A nanobody on an actinomycete oxidoreductase: predicting the effect of each mutation

The target is an NAD(P)H-dependent oxidoreductase from Actinomycetes, and the sequence used may be one domain of it. The binder is a nanobody (VHH). Every structure and every effect on binding described here is computed, not measured, and may be wrong.

Target sequence: MAHISTAHLTEHTEEQAAAAALRGELIDEFVNASAYLYTVPMYNLTMPSVFKAWLDQIVVVGRTVRPAPAAGRPAVLISARGGSYGPEAPYHGFDYVVPTLEAILGRAELLSLDVATVVPELTLAPHTASMAPLLPKHAASMAEAHDRARYLATALTKVAA

Starting binder sequence: EVQLQASGGGLVQAGGSLRLSCAASGRTFGIYRMAWFRQAPGKEREFVTAIRWDNGSTSYTDSVKGRFTISRDNAKNTVYLEMNSLKPEDTAVYYCATVKSLLSRRASEPSYYDYWGQGTQVTVSS

Computed backbone of the complex, before any changes:
């Protein structure tokens, strides 16, 4: 019992040091980039849990916010969703991905990036028989998203160059 | 975030021309659409024209089609409104507006636009 407890404590200290080193690498990667591209689909109205875990590692007072060394750098957020959440959709107001990430990534008191968002919608329609009447809206959403993504990708490579 | 500066207004005789400019500064990376609205005294703000930033497609309210032309210069983050064959009913404060993030909104709704300039006065005398 006592021997096992001592080995456990030593192992915890090494794991804590490795975790801190990994966090430092993630912060350095964020701070050293000149531009950002995030693909963050909607899962259950919000962002994937792994993306949130990454955010929680890199949002650090004194390193990435207040001050925000990345302030003003361009960022593209692409957030696909199976349904529709725009003003005319029945679930308007239930997108907790885009407003949340626009705030965390973009607000001056947070990461302060210059965020542009692309939102392909109705991605379930081609694979869901009951959504067949929505196929024209899906096609329009995809066309708009592709046009905007192509434009932003070109603009992003010019800034990063 | 985005700051818009509208200019180019003035007094002109009916049938005359003016060119308005709207320069965007600040966080301009993701500008999606820029638009002109106008408001005459005692009336509600109305849509005039808009241009998509990424592909240049335009829309116009019926009363200005064929007389007004919107154009963009992405390198300068500026839109222009060339107004020809001006009529006294075109008299208004002209506001430019922009939005960055939403692909599915209609261009003609003022609530669609998150950033607004201060406006420039256009007066057309008879």
């Amino acid at each position: 019992m006592a021997h096992i407890s001592t080995a456990h404590l030593t192992e915890h200290t090494e794991e804590q040091a490795a975790a801190a080193a990994l966090r430092g690498e993630l912060i350095d990667e964020f701070v050293n980039a000149s531009a950002y591209l995030y693909t963050v689909p909607m899962y259950n109205l919000t962002m994937p849990s792994v993306f949130k875990a990454w955010l929680d590692q890199i949002v650090v007072v004194g390193r990435t916010v207040r001050p925000a060394p990345a302030a003003g750098r361009p960022a593209v957020l692409i957030s696909a969703r199976g349904g529709s959440y725009g003003p005319e959709a029945p679930y308007h107001g239930f997108d907790y991905v885009v407003p949340t990430l626009e705030a965390i990534l973009g607000r001056a008191e947070l990461l302060s990036l210059d965020v542009a968002t692309v939102v392909p919608e109705l991605t379930l329609a081609p694979h869901t028989a009951s959504m067949a009447p929505l196929l024209p809206k899906h096609a329009a959403s995809m066309a708009e998203a592709h046009d905007r993504a192509r434009y932003l990708a070109t603009a992003l490579t010019k800034v990063a160059a | 975030e985005v700051q818009l500066q509208a200019s180019g207004g003035g007094l002109v005789q009916a049938g005359g021309s003016l060119r308005l400019s709207c320069a965007a500064s600040g966080r301009t990376f993701g500008i999606y659409r820029m638009a002109w609205f106008r408001q005459a005294p005692g009336k509600e703000r109305e849509f005039v024209t808009a241009i998509r930033w990424d592909n240049g497609s335009t829309s116009y309210t019926d009363s200005v089609k064929g007389r007004f032309t919107i154009s963009r210069d992405n390198a300068k983050n500026t839109v222009y409104l060339e107004m020809n064959s001006l009529k006294p009913e075109d008299t208004a404060v002209y506001y430019c507006a922009t939005v960055k993030s939403l692909l599915s909104r209609r261009a003609s709704e003022p609530s669609y636009y998150d950033y607004w300039g201060q406006g420039t006065q256009v007066t057309v005398s008879s």

Residues are numbered sequentially along each chain, so the binder numbers are not a standard antibody scheme.

The site on the target is mixed. Its strands offer a greasy patch (P74, V76, A116) beside the acidic D114, and its helices add L152, A155 and L156 to that patch, along with E144, R148 and Y151. Loops carrying R81, Y85, P87, E88 and V119 complete the surface. In the starting model, binder CDR1 lays F29 on the greasy patch, while R27 bonds to target S112 and L113, and the backbone of G30 bonds to target R148. CDR2 places R52 by target E144, and W53 and D54 against target Y151. In CDR3, K100 forms a salt bridge with target D114. This design is the first baseline.

What happens when two neighbours in the binder's CDR3 change together, K100Y + S101K, moving a positive charge one place along the loop?

Result: computed binding goes down by a wide margin, and the baseline stays. K100 has a salt bridge with target D114 and a backbone H-bond to target R148, while S101 only brushes target E102. The mutant has no reliably predicted placement, so its new contacts cannot be read. Tyrosine cannot replace lysine's charge opposite D114, which may contribute, but the two mutations are not separated.

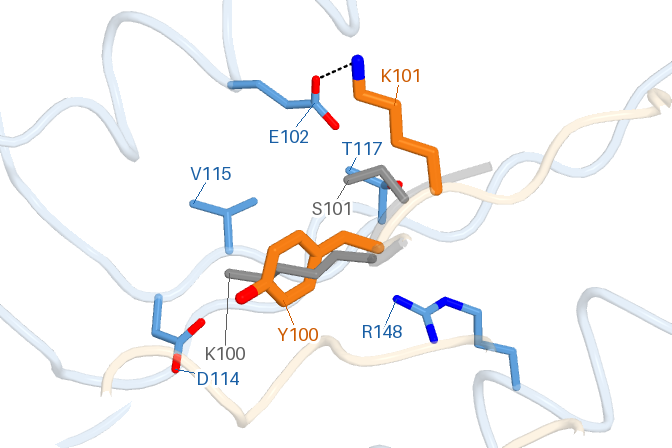
K100Y + S101K near target residues E102, D114 and R148, with the old side chains gray, the new ones orange and the target's residues blue. These views use one predicted model apiece and draw its polar contacts as dashes; the description keeps to bonds found in a majority of the models.

Can one basic residue stand in for another in CDR1 while CDR3 gains a new one, as in R27K + S101R?

Result: the prediction barely moves, and the baseline stays. K27 still bonds to target S112 and packs against target D114, much as R27 does. R101 gains a salt bridge with target E102, where S101 has only a glancing contact, but W53 loses its packing on target Y151. Similar charge probably explains why K27 keeps so much of R27's role; the contacts do not show why the new salt bridge brings no gain.

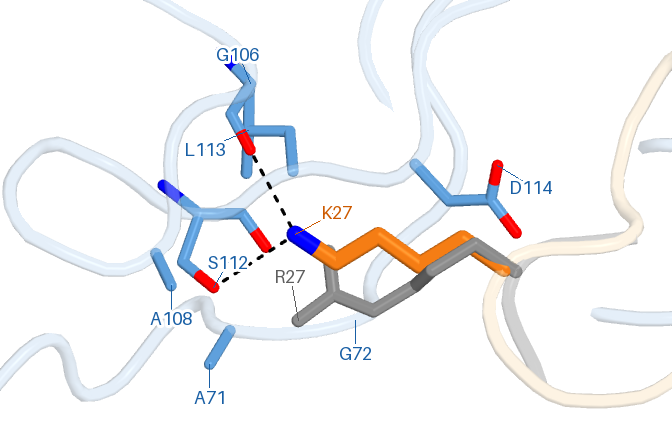
R27K beside target residues S112, L113 and D114.

In CDR3, what does L103Y + D114N do, one mutation adding an aromatic ring with a hydroxyl and the other removing a charge from the binder's own D114?

Result: this mutant comes out ahead in the prediction and becomes the baseline. L103 only grazes target V119. Y103 packs against target Y85, G86, P87, V98 and V119, and H-bonds to target R81. Binder position 114 has no steady target contact before or after. A ring with a polar tip plausibly suits this partly greasy, partly polar pocket, though the pair was tested only together.

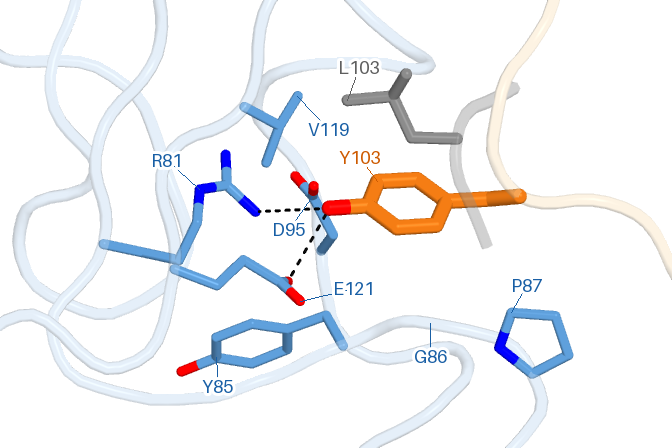
L103Y near target residues R81, Y85, P87 and V119, with the old binder laid onto the new pose.

Now G30R + Y103T: what follows from putting a long, charged side chain in CDR1 and a small polar one at position 103 of CDR3?

Result: computed binding falls steeply, and the baseline stays. T103 has no steady target contact, so everything Y103 packs against is given up. R30 forms a salt bridge with target D114, but G30's backbone H-bond to target R148 disappears, as does K100's own salt bridge with D114. Threonine is probably too small to fill the tyrosine's place, but this mutant alone cannot divide the blame.

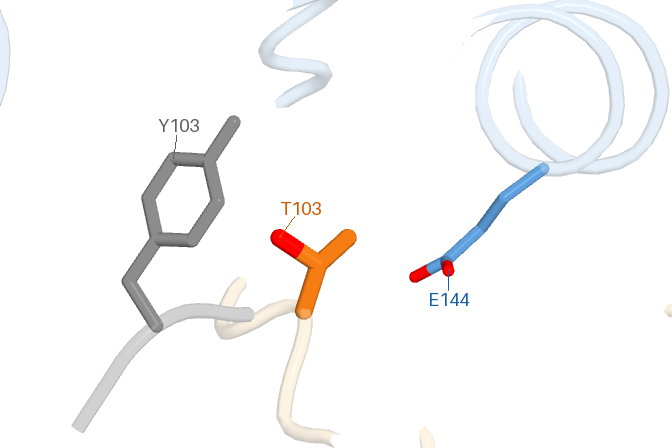
Y103T near target residue E144, with the old binder laid onto the new pose.

What does G30R do alone, with Y103 left in place?

Result: it still comes out behind, though by less than the double mutant, so Y103T appears to add its own loss. R30 forms a salt bridge with target D114 and bonds to the backbone of L113, and R105 gains a salt bridge with target E121. Yet K100 loses its salt bridge with D114, and G30's backbone H-bond to target R148 goes. The likely lesson is that a second positive charge competes for an acid already in use. The baseline stays.

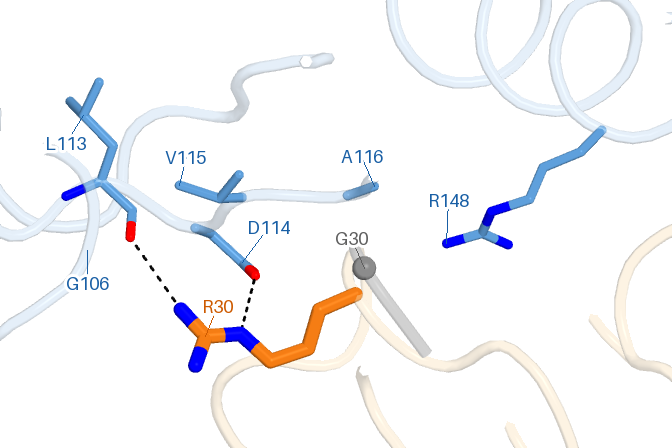
G30R near target residues L113, D114 and R148.

How much ring does the CDR1 residue F29 need? Take F29V, which keeps the greasy character but shrinks the side chain.

Result: computed binding goes down, and the baseline is unchanged. F29 packs across target P74, V76, D114, A116, L152, A155 and L156. V29 reaches only P74 and D114, although the backbone H-bond to D114 survives. Valine is probably too small to cover the patch.

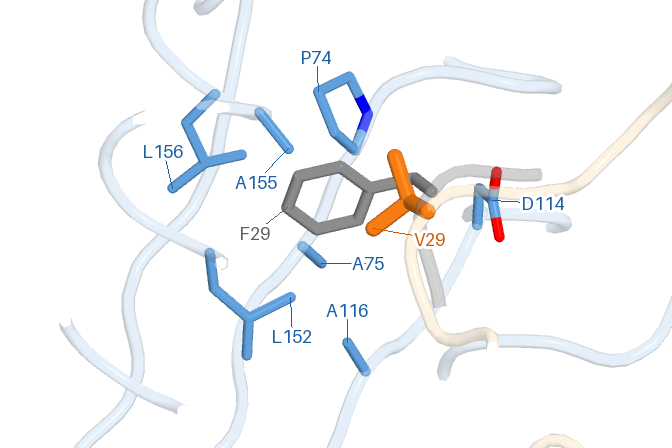
F29V near target residues P74, A116, L152 and L156.

Would a longer greasy side chain do better at the same place, as in F29M?

Result: no, this mutant also comes out behind, and the baseline stays. M29 keeps its packing on target P74, D114, A155 and L156 and the backbone H-bond to D114, but loses V76, A116 and L152. Length recovers some of the contact, yet a flexible chain seems a poor substitute for a broad, flat ring.

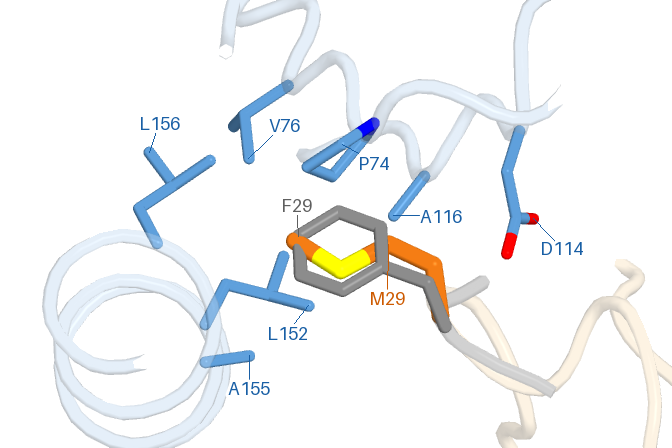
F29M near target residues V76, A116, L152 and L156.

What of R27N + F29I, which shortens and neutralizes one CDR1 residue and gives the other a branched greasy side chain?

Result: the prediction is again lower, and the baseline holds. N27 still packs on target D114 but drops R27's H-bonds to S112. I29 packs on target P74, D114 and L156 only, keeping the backbone H-bond to D114. Both positions lose contact, so the fall cannot be pinned on either, though a smaller side chain at 29 fits the pattern of valine and methionine.

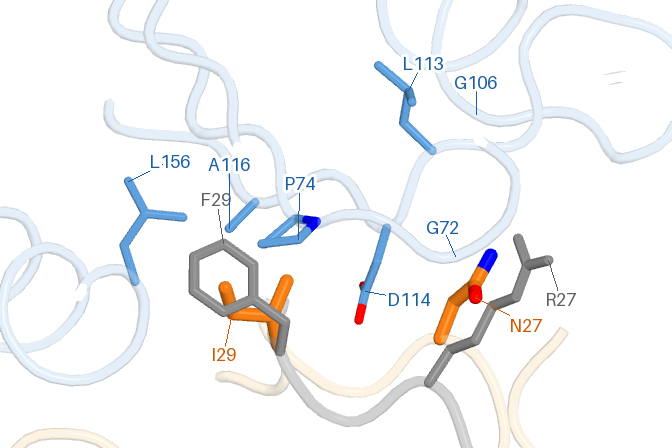
R27N + F29I near target residues P74, D114, A116 and L156.

Does the charge on D54, in CDR2, matter? The mutation is D54N, nearly the same shape without the negative charge.

Result: computed binding stays about level, so the baseline is kept. D54 packs on target Y151; N54 does the same and also touches target R148. Since the main contact is packing, the charge is probably of little consequence here.

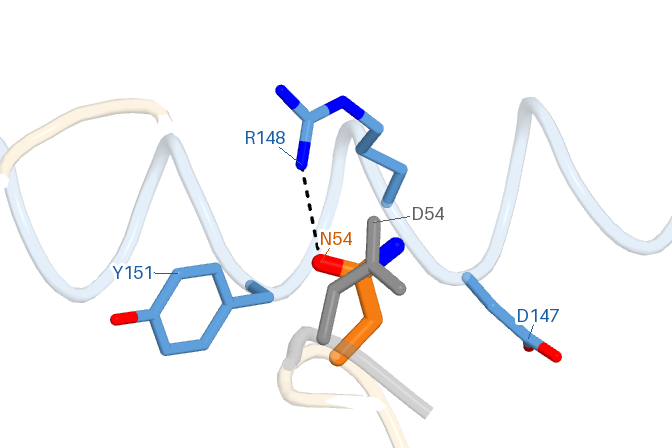
D54N near target residues D147, R148 and Y151.

Back in CDR3, how does R105S + A107P fare, trading a large charged residue for a small polar one and adding a proline nearby?

Result: it comes out ahead and becomes the new baseline. The contacts do not explain why. R105 only skims target P87, S105 only skims target E144, and position 107 has no steady target contact with either residue. Proline can stiffen a loop, but nothing here shows that it does, and neither mutation was tested alone.

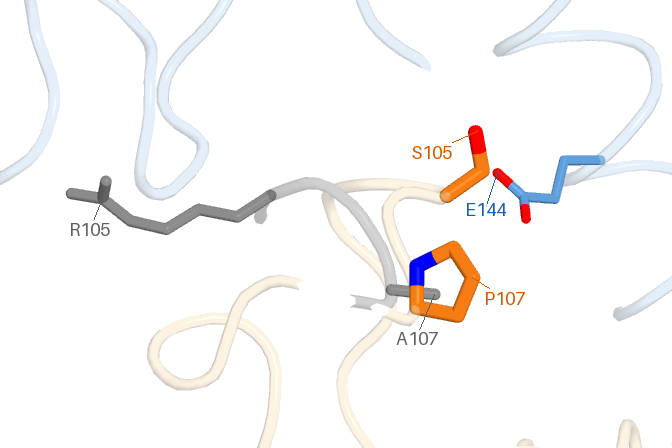
R105S + A107P near target residue E144, with the old binder laid onto the new pose.

What does reversing a charge do at E109K, also in CDR3?

Result: computed binding goes up, and K109 joins the baseline. E109 sits close to target E88, a negative charge facing another. K109 packs on that same glutamate. Replacing likely repulsion with attraction is a natural reading, and as the only mutation in this mutant, it earns the credit.

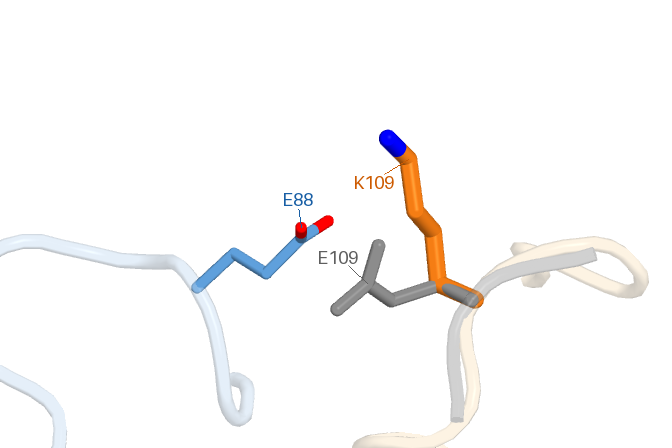
E109K beside target residue E88.

With that baseline, can K100 give way to proline, K100P?

Result: computed binding drops sharply, and the baseline stays. K100 has its salt bridge with target D114, an H-bond to the backbone of V115, and backbone H-bonds with T117 and R148. P100 keeps only the one to R148. The neighbouring L102 also loses its backbone pairing with target T117 and V119. Proline has neither a charge nor a backbone N-H, which probably accounts for much of the damage.

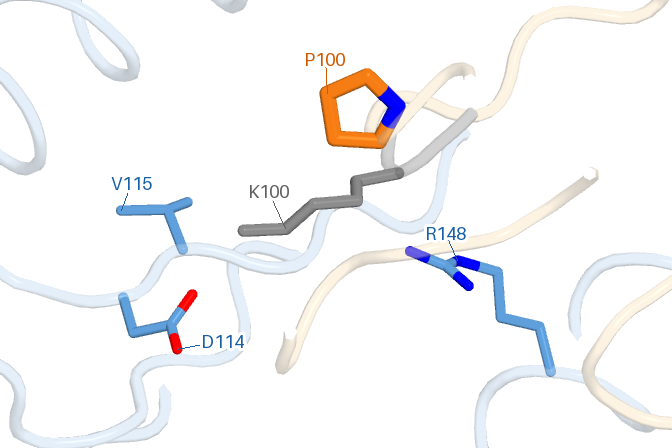
K100P near target residues D114, V115 and R148.

Next, L102Y + S104I: do two bulkier CDR3 side chains improve the fit?

Result: they come out behind, and the baseline is kept. L102 pairs backbone to backbone with target T117 and V119 and packs on E144 and R148. Y102 packs on V98, T117 and V119 but loses that pairing. I104 gains packing on target A140 and E144, while S105 loses its backbone H-bond to E144. The added bulk may disturb the loop's path, but the two mutations are not separated.

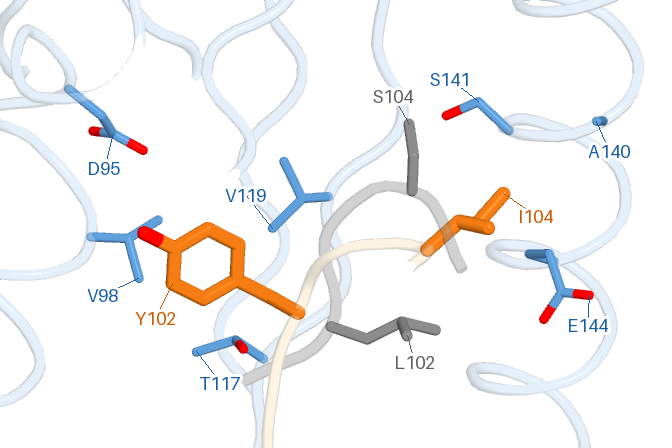
L102Y + S104I near target residues T117, V119, A140 and E144.

What does L102Y do by itself?

Result: computed binding still goes down, so this mutation is enough to cause a loss, and the baseline stays. Y102 packs on target V119, E144 and R148 and bonds to the backbone of S141, but the backbone pairing with T117 and V119 is gone, and K100 loses its backbone pairing with T117 too. The new side-chain contacts apparently do not repay the lost pairing.

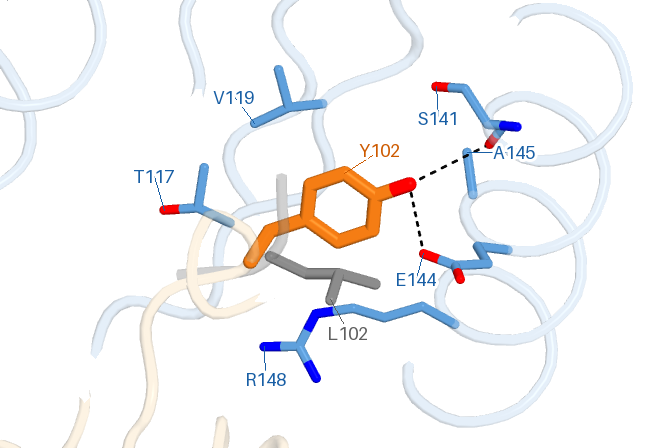
L102Y near target residues T117, V119, S141 and E144.

Suppose CDR2 changes as well: W53L + L102Y?

Result: the prediction falls much further, and the baseline stays. Y102 packs only on target V119, again without the backbone pairing. Both W53 and L53 merely brush target Y151. Since L102Y alone costs less, W53L seems to add harm, but its contacts do not show how.

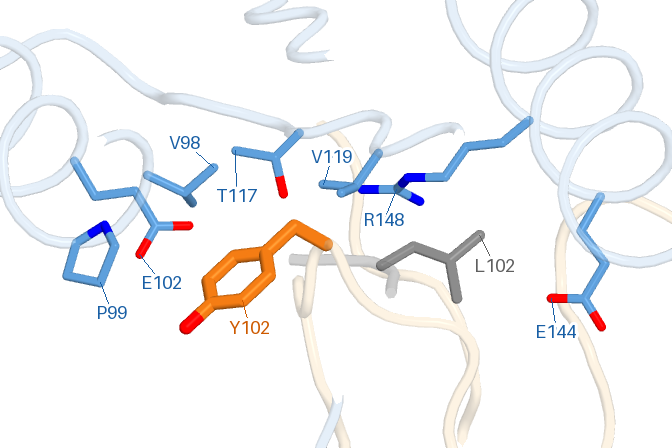
L102Y, from the mutant with W53L, near target residues T117, V119, E144 and R148.

And V99N + L102Y, with a polar residue placed earlier in CDR3?

Result: it comes out behind, and the baseline remains. Neither V99 nor N99 has a steady target contact. Y102 now H-bonds to and packs on target E144, yet the backbone pairing with T117 and V119 is missing once more. That shared loss fits the lower prediction in each Y102 mutant.

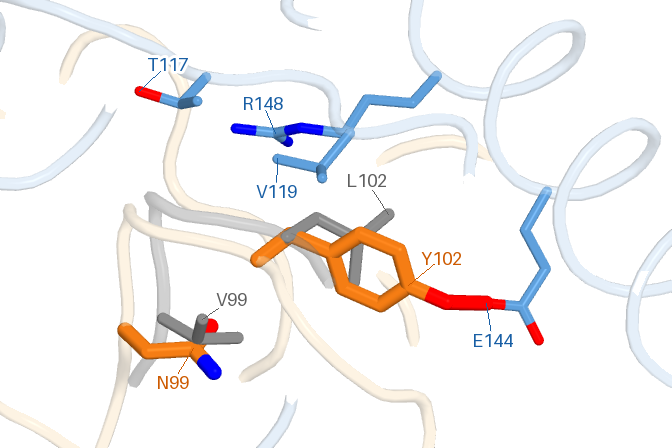
V99N + L102Y near target residues T117, V119, E144 and R148.

Finally for CDR3, what does K109N + Y112F do, removing a positive charge and a hydroxyl?

Result: computed binding goes down, and the baseline stands. N109 H-bonds to target E88, where K109 packs on it. Y112 packs on target P87 and E88, whereas F112 hardly meets P87. Losing the charge opposite E88 is a plausible cause, but the lost tyrosine contacts may matter as much.

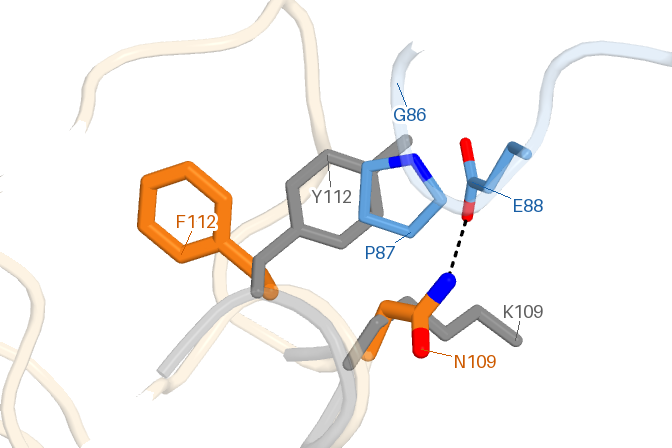
K109N + Y112F near target residues G86, P87 and E88.

The overall best is therefore the baseline carrying L103Y, D114N, R105S, A107P and E109K, predicted to bind far better than the starting design.

Final binder sequence: EVQLQASGGGLVQAGGSLRLSCAASGRTFGIYRMAWFRQAPGKEREFVTAIRWDNGSTSYTDSVKGRFTISRDNAKNTVYLEMNSLKPEDTAVYYCATVKSLYSSRPSKPSYYNYWGQGTQVTVSS

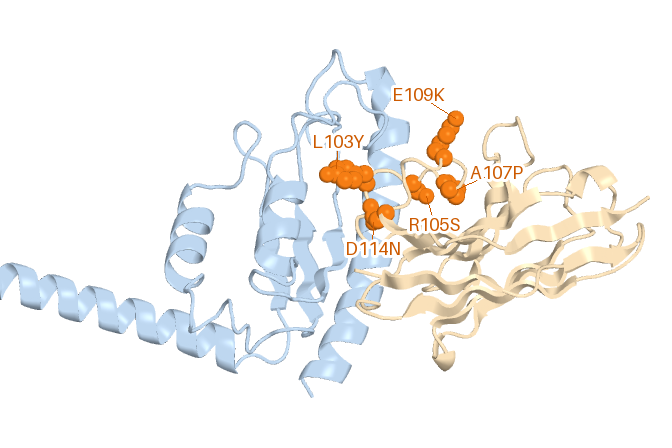
The whole final complex, target pale blue and binder pale orange, with the side chains that differ from the start as orange spheres.

What does this target want from a binder? The predictions favor a broad aromatic ring at position 29, over the greasy patch around target P74, A116 and L156; valine and methionine each fall short, and isoleucine does too, though tested alongside R27N. They favor lysine at 100, which meets target D114 while its backbone pairs with T117. Proline there is costly, and tyrosine looks poor, though it came with S101K. Position 30 is best left as glycine, since arginine there takes over the acid that K100 uses.

Leucine at 102 is favored less for its side chain than for the backbone pairing it permits with T117 and V119. Tyrosine suits 103, in the pocket by target Y85, P87 and V119, though its gain arrived with D114N. Near target E88, a positive residue at 109 is expected to serve well and a negative one poorly; Y112 probably helps there, but was never tested alone. Position 27 seems to accept either basic residue, and 54 either aspartate or asparagine. The benefit of R105S + A107P remains unexplained. Above all, a new contact is no guarantee of a gain: several mutants here add salt bridges or packing and still come out behind, often when an existing charge pair or backbone pairing is lost.